Designing a minibinder against a Vibrio lipoprotein

The binder covers a patchwork of strands, loops and helix, where tyrosines and aliphatic side chains lie among serines, histidines and acidic residues. This surface belongs to an ABC-type transport auxiliary lipoprotein component domain-containing protein from Vibrio.

Target sequence: MKKWMILIVALFVGCTSSESIETKTYLLPNIKPEHKLGFDEVSVQMPSYLEGPGIVYRLSETEIEVASHHVWAGNLRNMLVDQLQQYQMPEASSGTKLSVRFERFNGSYTGNAELKGHWQLGSQNGDFDIKQPLDDEGYDALVLALSQGVSSLMIEVHSKQGKE

Starting design: HNPEGGAGEEARRARERVRLRAYIAEILMAIEKLKREVAEVERERGEEADGKKEIAEKKGQIRFAKIILQNAVYNFRPA

In silico complex, binder last:
Amino acid sequence: MKKWMILIVALFVGCTSSESIETKTYLLPNIKPEHKLGFDEVSVQMPSYLEGPGIVYRLSETEIEVASHHVWAGNLRNMLVDQLQQYQMPEASSGTKLSVRFERFNGSYTGNAELKGHWQLGSQNGDFDIKQPLDDEGYDALVLALSQGVSSLMIEVHSKQGKE
Amino acid sequence: HNPEGGAGEEARRARERVRLRAYIAEILMAIEKLKREVAEVERERGEEADGKKEIAEKKGQIRFAKIILQNAVYNFRPA
Repeated sequence: MKKWMILIVALFVGCTSSESIETKTYLLPNIKPEHKLGFDEVSVQMPSYLEGPGIVYRLSETEIEVASHHVWAGNLRNMLVDQLQQYQMPEASSGTKLSVRFERFNGSYTGNAELKGHWQLGSQNGDFDIKQPLDDEGYDALVLALSQGVSSLMIEVHSKQGKE
Repeated sequence: HNPEGGAGEEARRARERVRLRAYIAEILMAIEKLKREVAEVERERGEEADGKKEIAEKKGQIRFAKIILQNAVYNFRPA
């Protein structure tokens, strides 16, 4: 208890510099697809609370927070479209659309990255509720876990396509 | 009412700093509570599969609490 209180005070007192707090920007890292899917168009939808630049995390069952100094390097929807396009089969037949509607794309007080929503690929569809553990500390680990969650989603979509 | 001058802005910033300090203290207490729970599970069930799973889950919660702490500390720093 006392040692931690001293550390808190030392951290705040020791930072008297006039340096400004820099905002850190993050890309979703690409994860090599293990499978390809038959689509030629991708659509991603997300709720408005995910459309801002800040990385989102959930504090409880009902409360979220948006990071003020840790933001996406660009438009999150577009980055997700780009990641999903990596799963496109080069010779896929035309007219098949992959649609993903996110309800959650955030870190969580439970210790996981959370991806929740609904997907559709042609006539197939499903709900997803993916909880991806963080492998390390910090926002880099959270961003990686979110990308790993996208990979897990695509494995789920692939598995639903049935067996050949 | 938000006054035009610096006095209203200073009062607002002072209230925000009090809230942030309390929030940081809550996060630190939650981290310490989780650490104690991990130690307890390690002692009681550390060799069991369900014990190992519970330890991993709580360690994940500690990692996430540290992310929240980092953001709160950033917001507490002077501009």

The binder has 79 residues and two helices, and each round makes one substitution in the running best. All structures and effects on binding are computed rather than measured, reflecting how a structure prediction model judges the interface.

1. What does E32L do in the binder's first helix? Result: Predicted affinity is essentially unchanged. The glutamate rests against target W4, while leucine finds no lasting partner, so that contact appears dispensable. The starting design remains the running best.

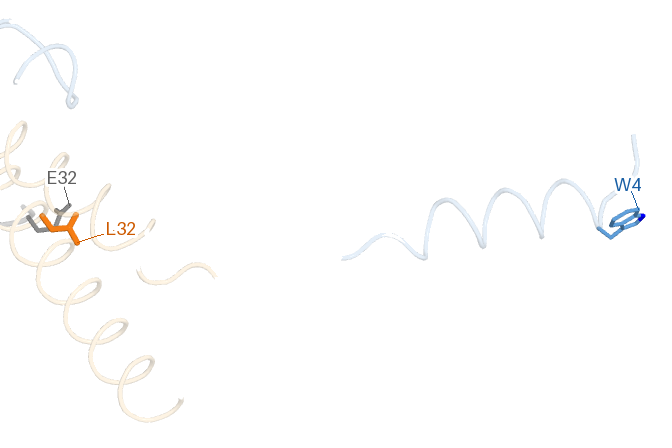
E32L beside target W4, with the old side chain in gray, the new one in orange and the target in blue. Here and below, any dashes link polar atoms that lie close in one sampled model; the text counts only contacts that most of the models share.

2. How does a charge reversal on the same helix, K35D, fare? Result: It comes out level in the prediction. Lysine only grazes target W4, and aspartate forms a salt bridge with target K2. The new pairing brings no evident benefit and is not kept.

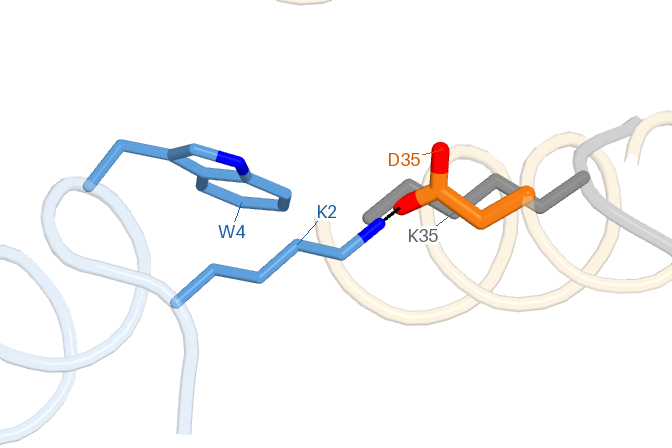
K35D with target K2 and W4.

3. What happens with G60V in the second helix? Result: The calculation disfavors it. Glycine lies just within reach of target G111, and with valine the model cannot place the binder reliably. There may be too little room here for a branched side chain.

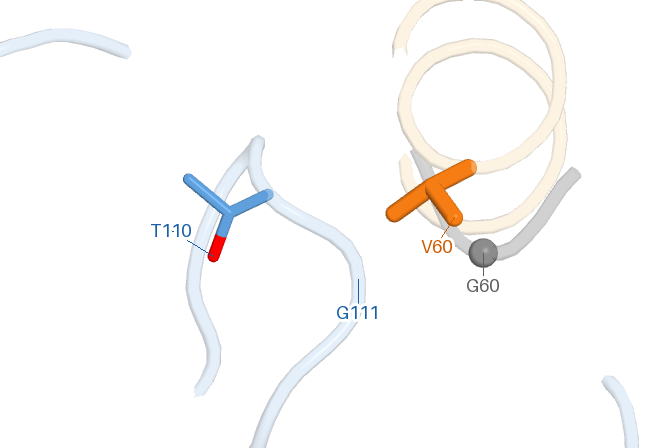
G60V with target T110 and G111.

4. Does the neutral substitution K35Q make a difference? Result: The calculation has no real preference, and lysine stays. Its faint contact with target W4 disappears, and glutamine makes no steady replacement.

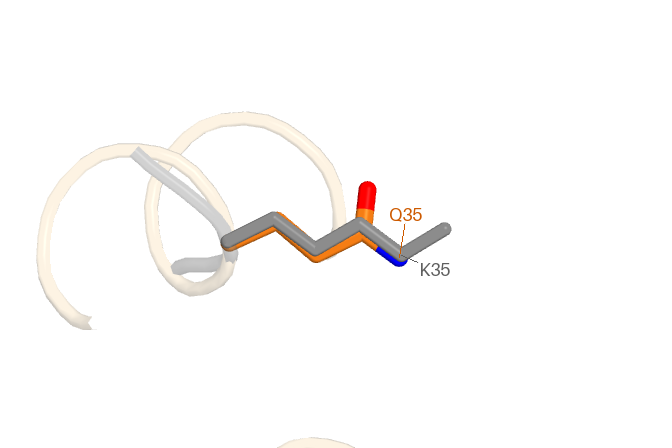
K35Q, with the old binder overlaid on the new pose and no target residue near enough to draw.

5. What follows from N71H in the second helix? Result: It is expected to reduce affinity. Asparagine hydrogen-bonds to target Y57 and E65, whereas histidine leaves the binder's placement uncertain. The ring probably cannot reproduce the geometry of the small amide.

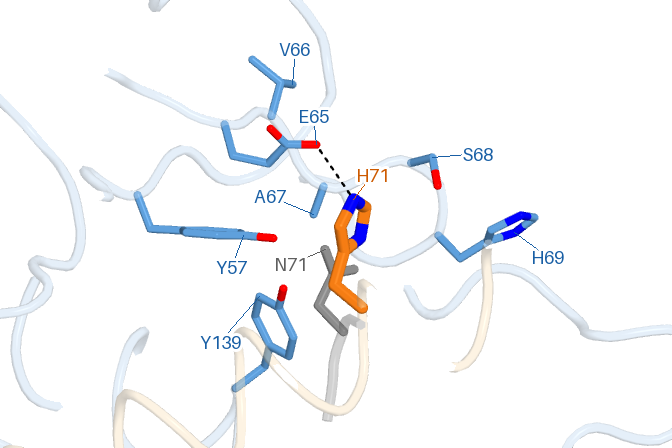
N71H among target Y57, E65, V66, A67, S68, H69 and Y139.

6. How does the second helix respond to I68F? Result: The design is less likely to bind, by the model. Isoleucine nestles against target Y57 and L59, and phenylalanine yields no dependable arrangement of the complex. The aromatic ring may be too bulky for this hydrophobic patch.

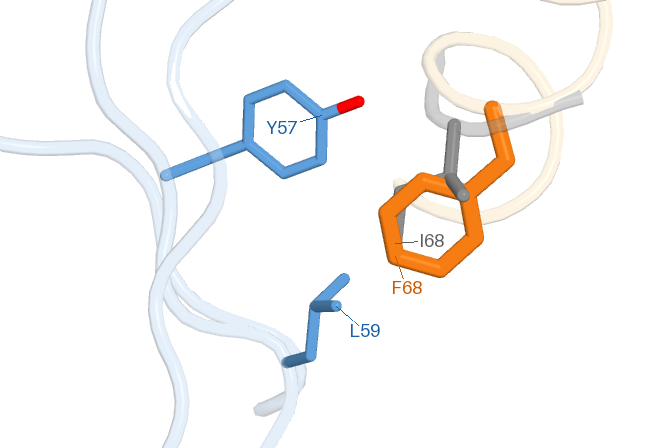
I68F with target Y57 and L59.

7. What about P78A, at the end of the second helix? Result: Predicted affinity increases. Proline has no steady contact, and alanine only brushes target I21 and H69, which hardly explains the gain. Alanine restores a backbone NH and may let the helix end settle more comfortably. P78A joins the running best.

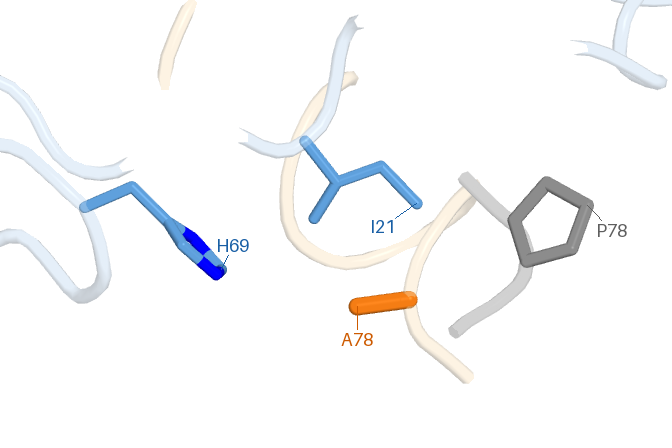
P78A near target I21 and H69, with the old binder overlaid on the new pose.

8. On this background, what does K35E do? Result: It comes out behind in the prediction. Neither side chain steadily touches the target, though elsewhere binder Y23 loses its hydrogen bond to target E65. The effect seems indirect, and charge alone is a doubtful cause, since aspartate is tolerated in round 2.

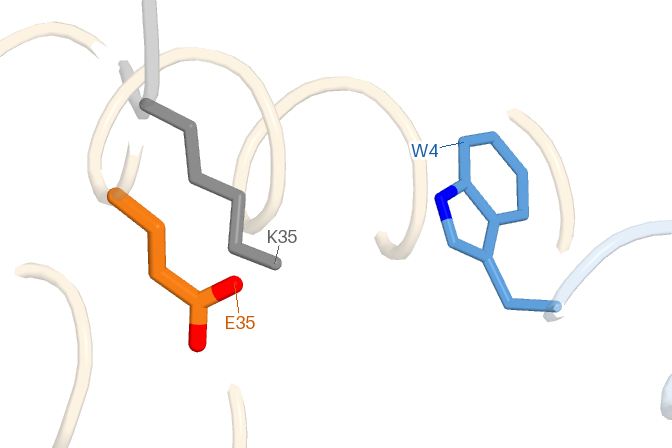
K35E with target W4.

9. What comes of Y74E in the second helix? Result: It is expected to enhance affinity greatly. Tyrosine lies against target H69 and H70, while glutamate hydrogen-bonds to H70 and leans on target I21. Binder R77 also gains packing against target E19. A carboxylate plausibly complements the histidine better than an aromatic ring does. Y74E is carried forward.

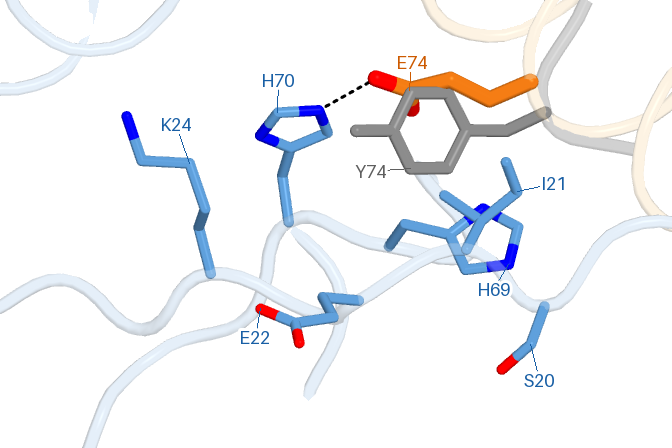
Y74E among target S20, I21, E22, K24, H69 and H70.

10. How does I68V compare with the running best? Result: It is favored by the calculation and is kept. Valine retains the contacts with target Y57 and L59. Nearby, binder R63 shifts its packing from target E137 to L134 and D135, and binder K66 settles against E137. Together with round 6, this suggests that a smaller side chain helps the helix seat itself.

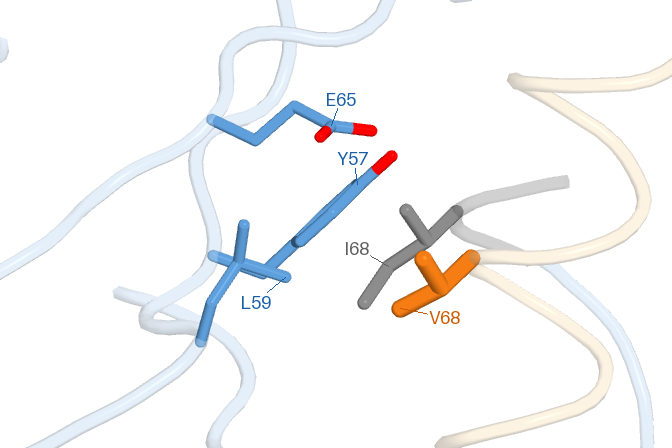
I68V with target Y57, L59 and E65.

11. What is the effect of Y23R in the first helix? Result: Predicted affinity holds steady, and tyrosine stays. Its hydrogen bond to target E65 becomes a salt bridge with arginine, so either kind of polar partner appears to serve.

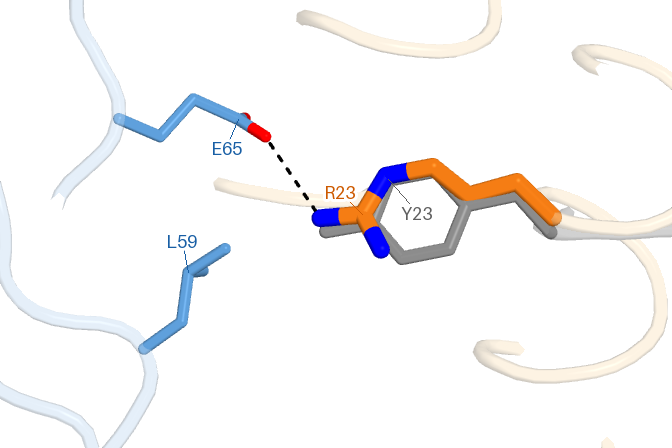
Y23R with target L59 and E65.

12. Does R13E, earlier in that helix, matter? Result: The design is about as likely to bind, by the model, and arginine is retained. It only skims target S18, and glutamate makes no lasting contact, so there seems little to lose.

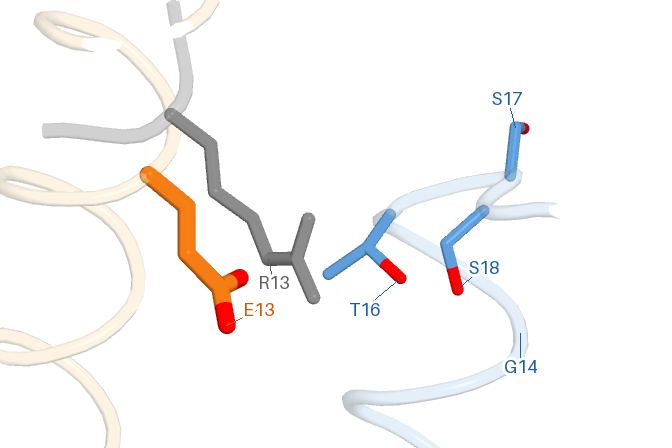
R13E with target G14, T16, S17 and S18.

13. What does F64L do in the second helix? Result: The prediction is roughly a tie, so phenylalanine remains. Its ring covers target Y57, G107, S108 and Y109. Leucine keeps G107 and S108 but trades the tyrosines for target G111 and L134. Elsewhere, binder R13 gains a hydrogen bond to target S18, while binder R63 and K66 lose packing against target D135 and E137, respectively. These shifts may offset one another.

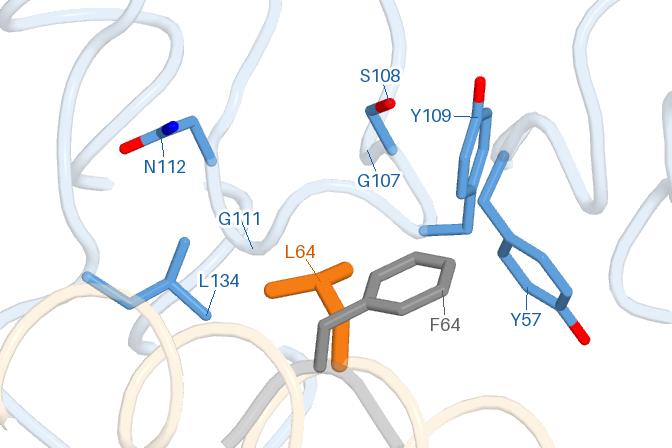
F64L among target Y57, G107, S108, Y109, G111, N112 and L134.

14. How does the neighboring substitution R63K fare? Result: No real change in affinity is expected, and it is not adopted. Both side chains hydrogen-bond to the backbone of target L134 and lie against L134 and D136. Lysine gives up target D135 but apparently does much the same job.

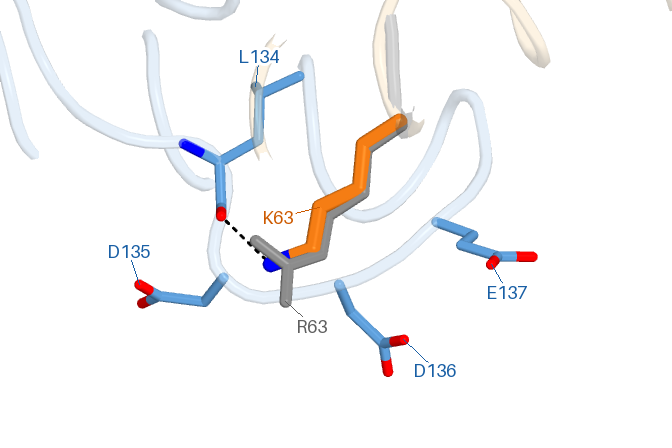
R63K near target L134, D135, D136 and E137, with the old binder overlaid on the new pose.

15. What happens with N71K? Result: Predicted affinity decreases sharply. In the running best, asparagine hydrogen-bonds to target Y57, E65 and the backbone of S68, and touches A67. Lysine still reaches A67 and forms a salt bridge with E65, but the asparagine's network is gone. Hydrogen bonds also vanish between binder Y23 and target E65, the binder's I67 backbone and target Y139, and binder N75 and target S68. The longer side chain probably disturbs the whole neighborhood.

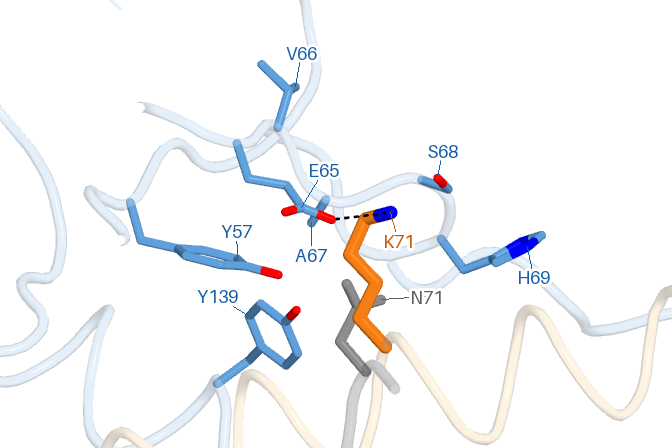
N71K among target Y57, E65, V66, A67, S68, H69 and Y139.

16. What does A79S do at the binder's tail? Result: The calculation treats the two designs alike, and alanine stays. Either residue makes only glancing contact with target S18, so the hydroxyl seems to add little.

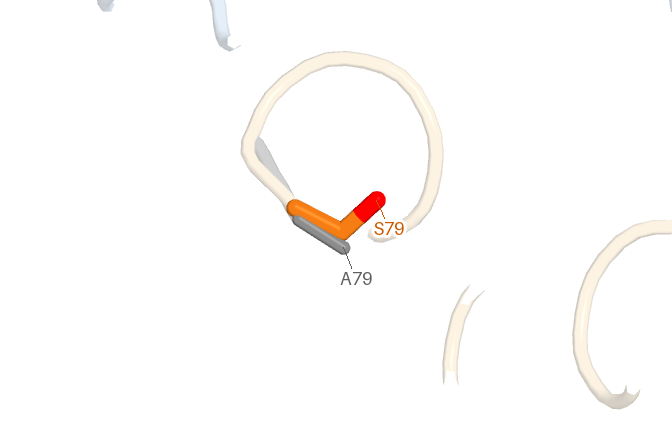
A79S, with the old binder overlaid on the new pose and no target residue near enough to draw.

17. How does R77E, late in the second helix, turn out? Result: It comes out about even in the prediction and is not kept. Arginine lies against target E19 and I21, engaging E19 through a salt bridge and a hydrogen bond between backbones. Glutamate gives up E19 and rests on target S17 and I21. Meanwhile, binder L69 meets target W4 and I8, and binder Q70 hydrogen-bonds to W4, which may compensate.

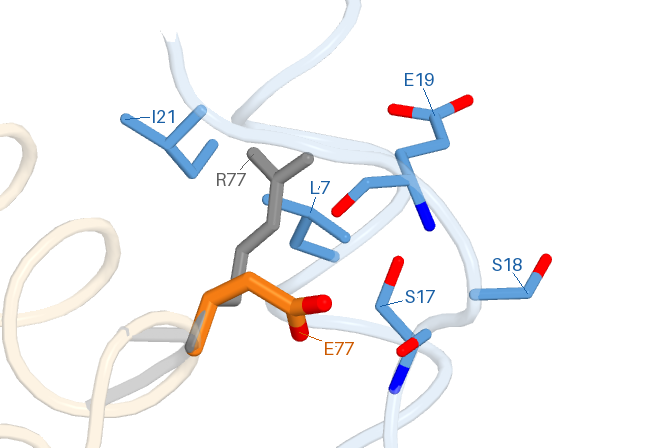
R77E near target L7, S17, S18, E19 and I21, with the old binder overlaid on the new pose.

The best design overall combines I68V, Y74E and P78A. It comes out far ahead of the start in the prediction, with a confidently modelled interface.

Final design: HNPEGGAGEEARRARERVRLRAYIAEILMAIEKLKREVAEVERERGEEADGKKEIAEKKGQIRFAKIVLQNAVENFRAA

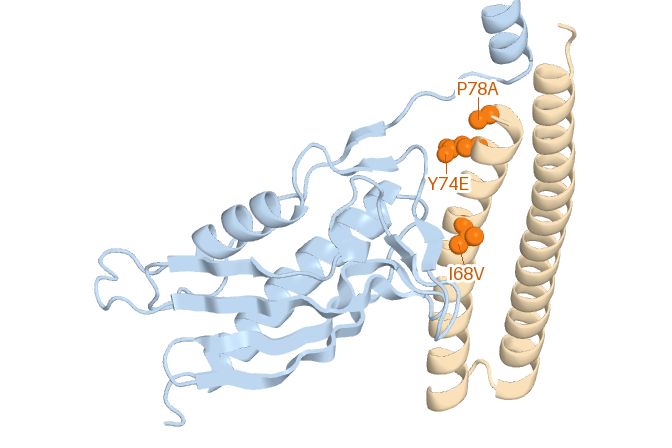
The final complex, with the target in pale blue, the binder in pale orange and the side chains that differ from the start as orange spheres.

What does this target want from a binder? The predictions favor an interface carried by the second helix, with asparagine at binder position 71 hydrogen-bonding to target Y57, E65 and S68. Around it, they favor glutamate at 74 facing target H70, a compact valine at 68 against target Y57 and L59, glycine at 60, and alanine over proline at 78. Binder I67 against target Y57, Y139 and L142, binder K66 paired with target E137, and binder N75 bonded to target S68 also line the interface, though no round tests them.

Other binder positions allow some choice: phenylalanine or leucine at 64, arginine or lysine at 63, tyrosine or arginine at 23, and arginine or glutamate at 77. The substitutions tried at 13, 32, 35 and 79 offer no predicted gain. The calculations argue against added bulk at 60 and 68, against glutamate at 35, and above all against replacing the asparagine at 71 with a larger side chain, even one that makes a salt bridge.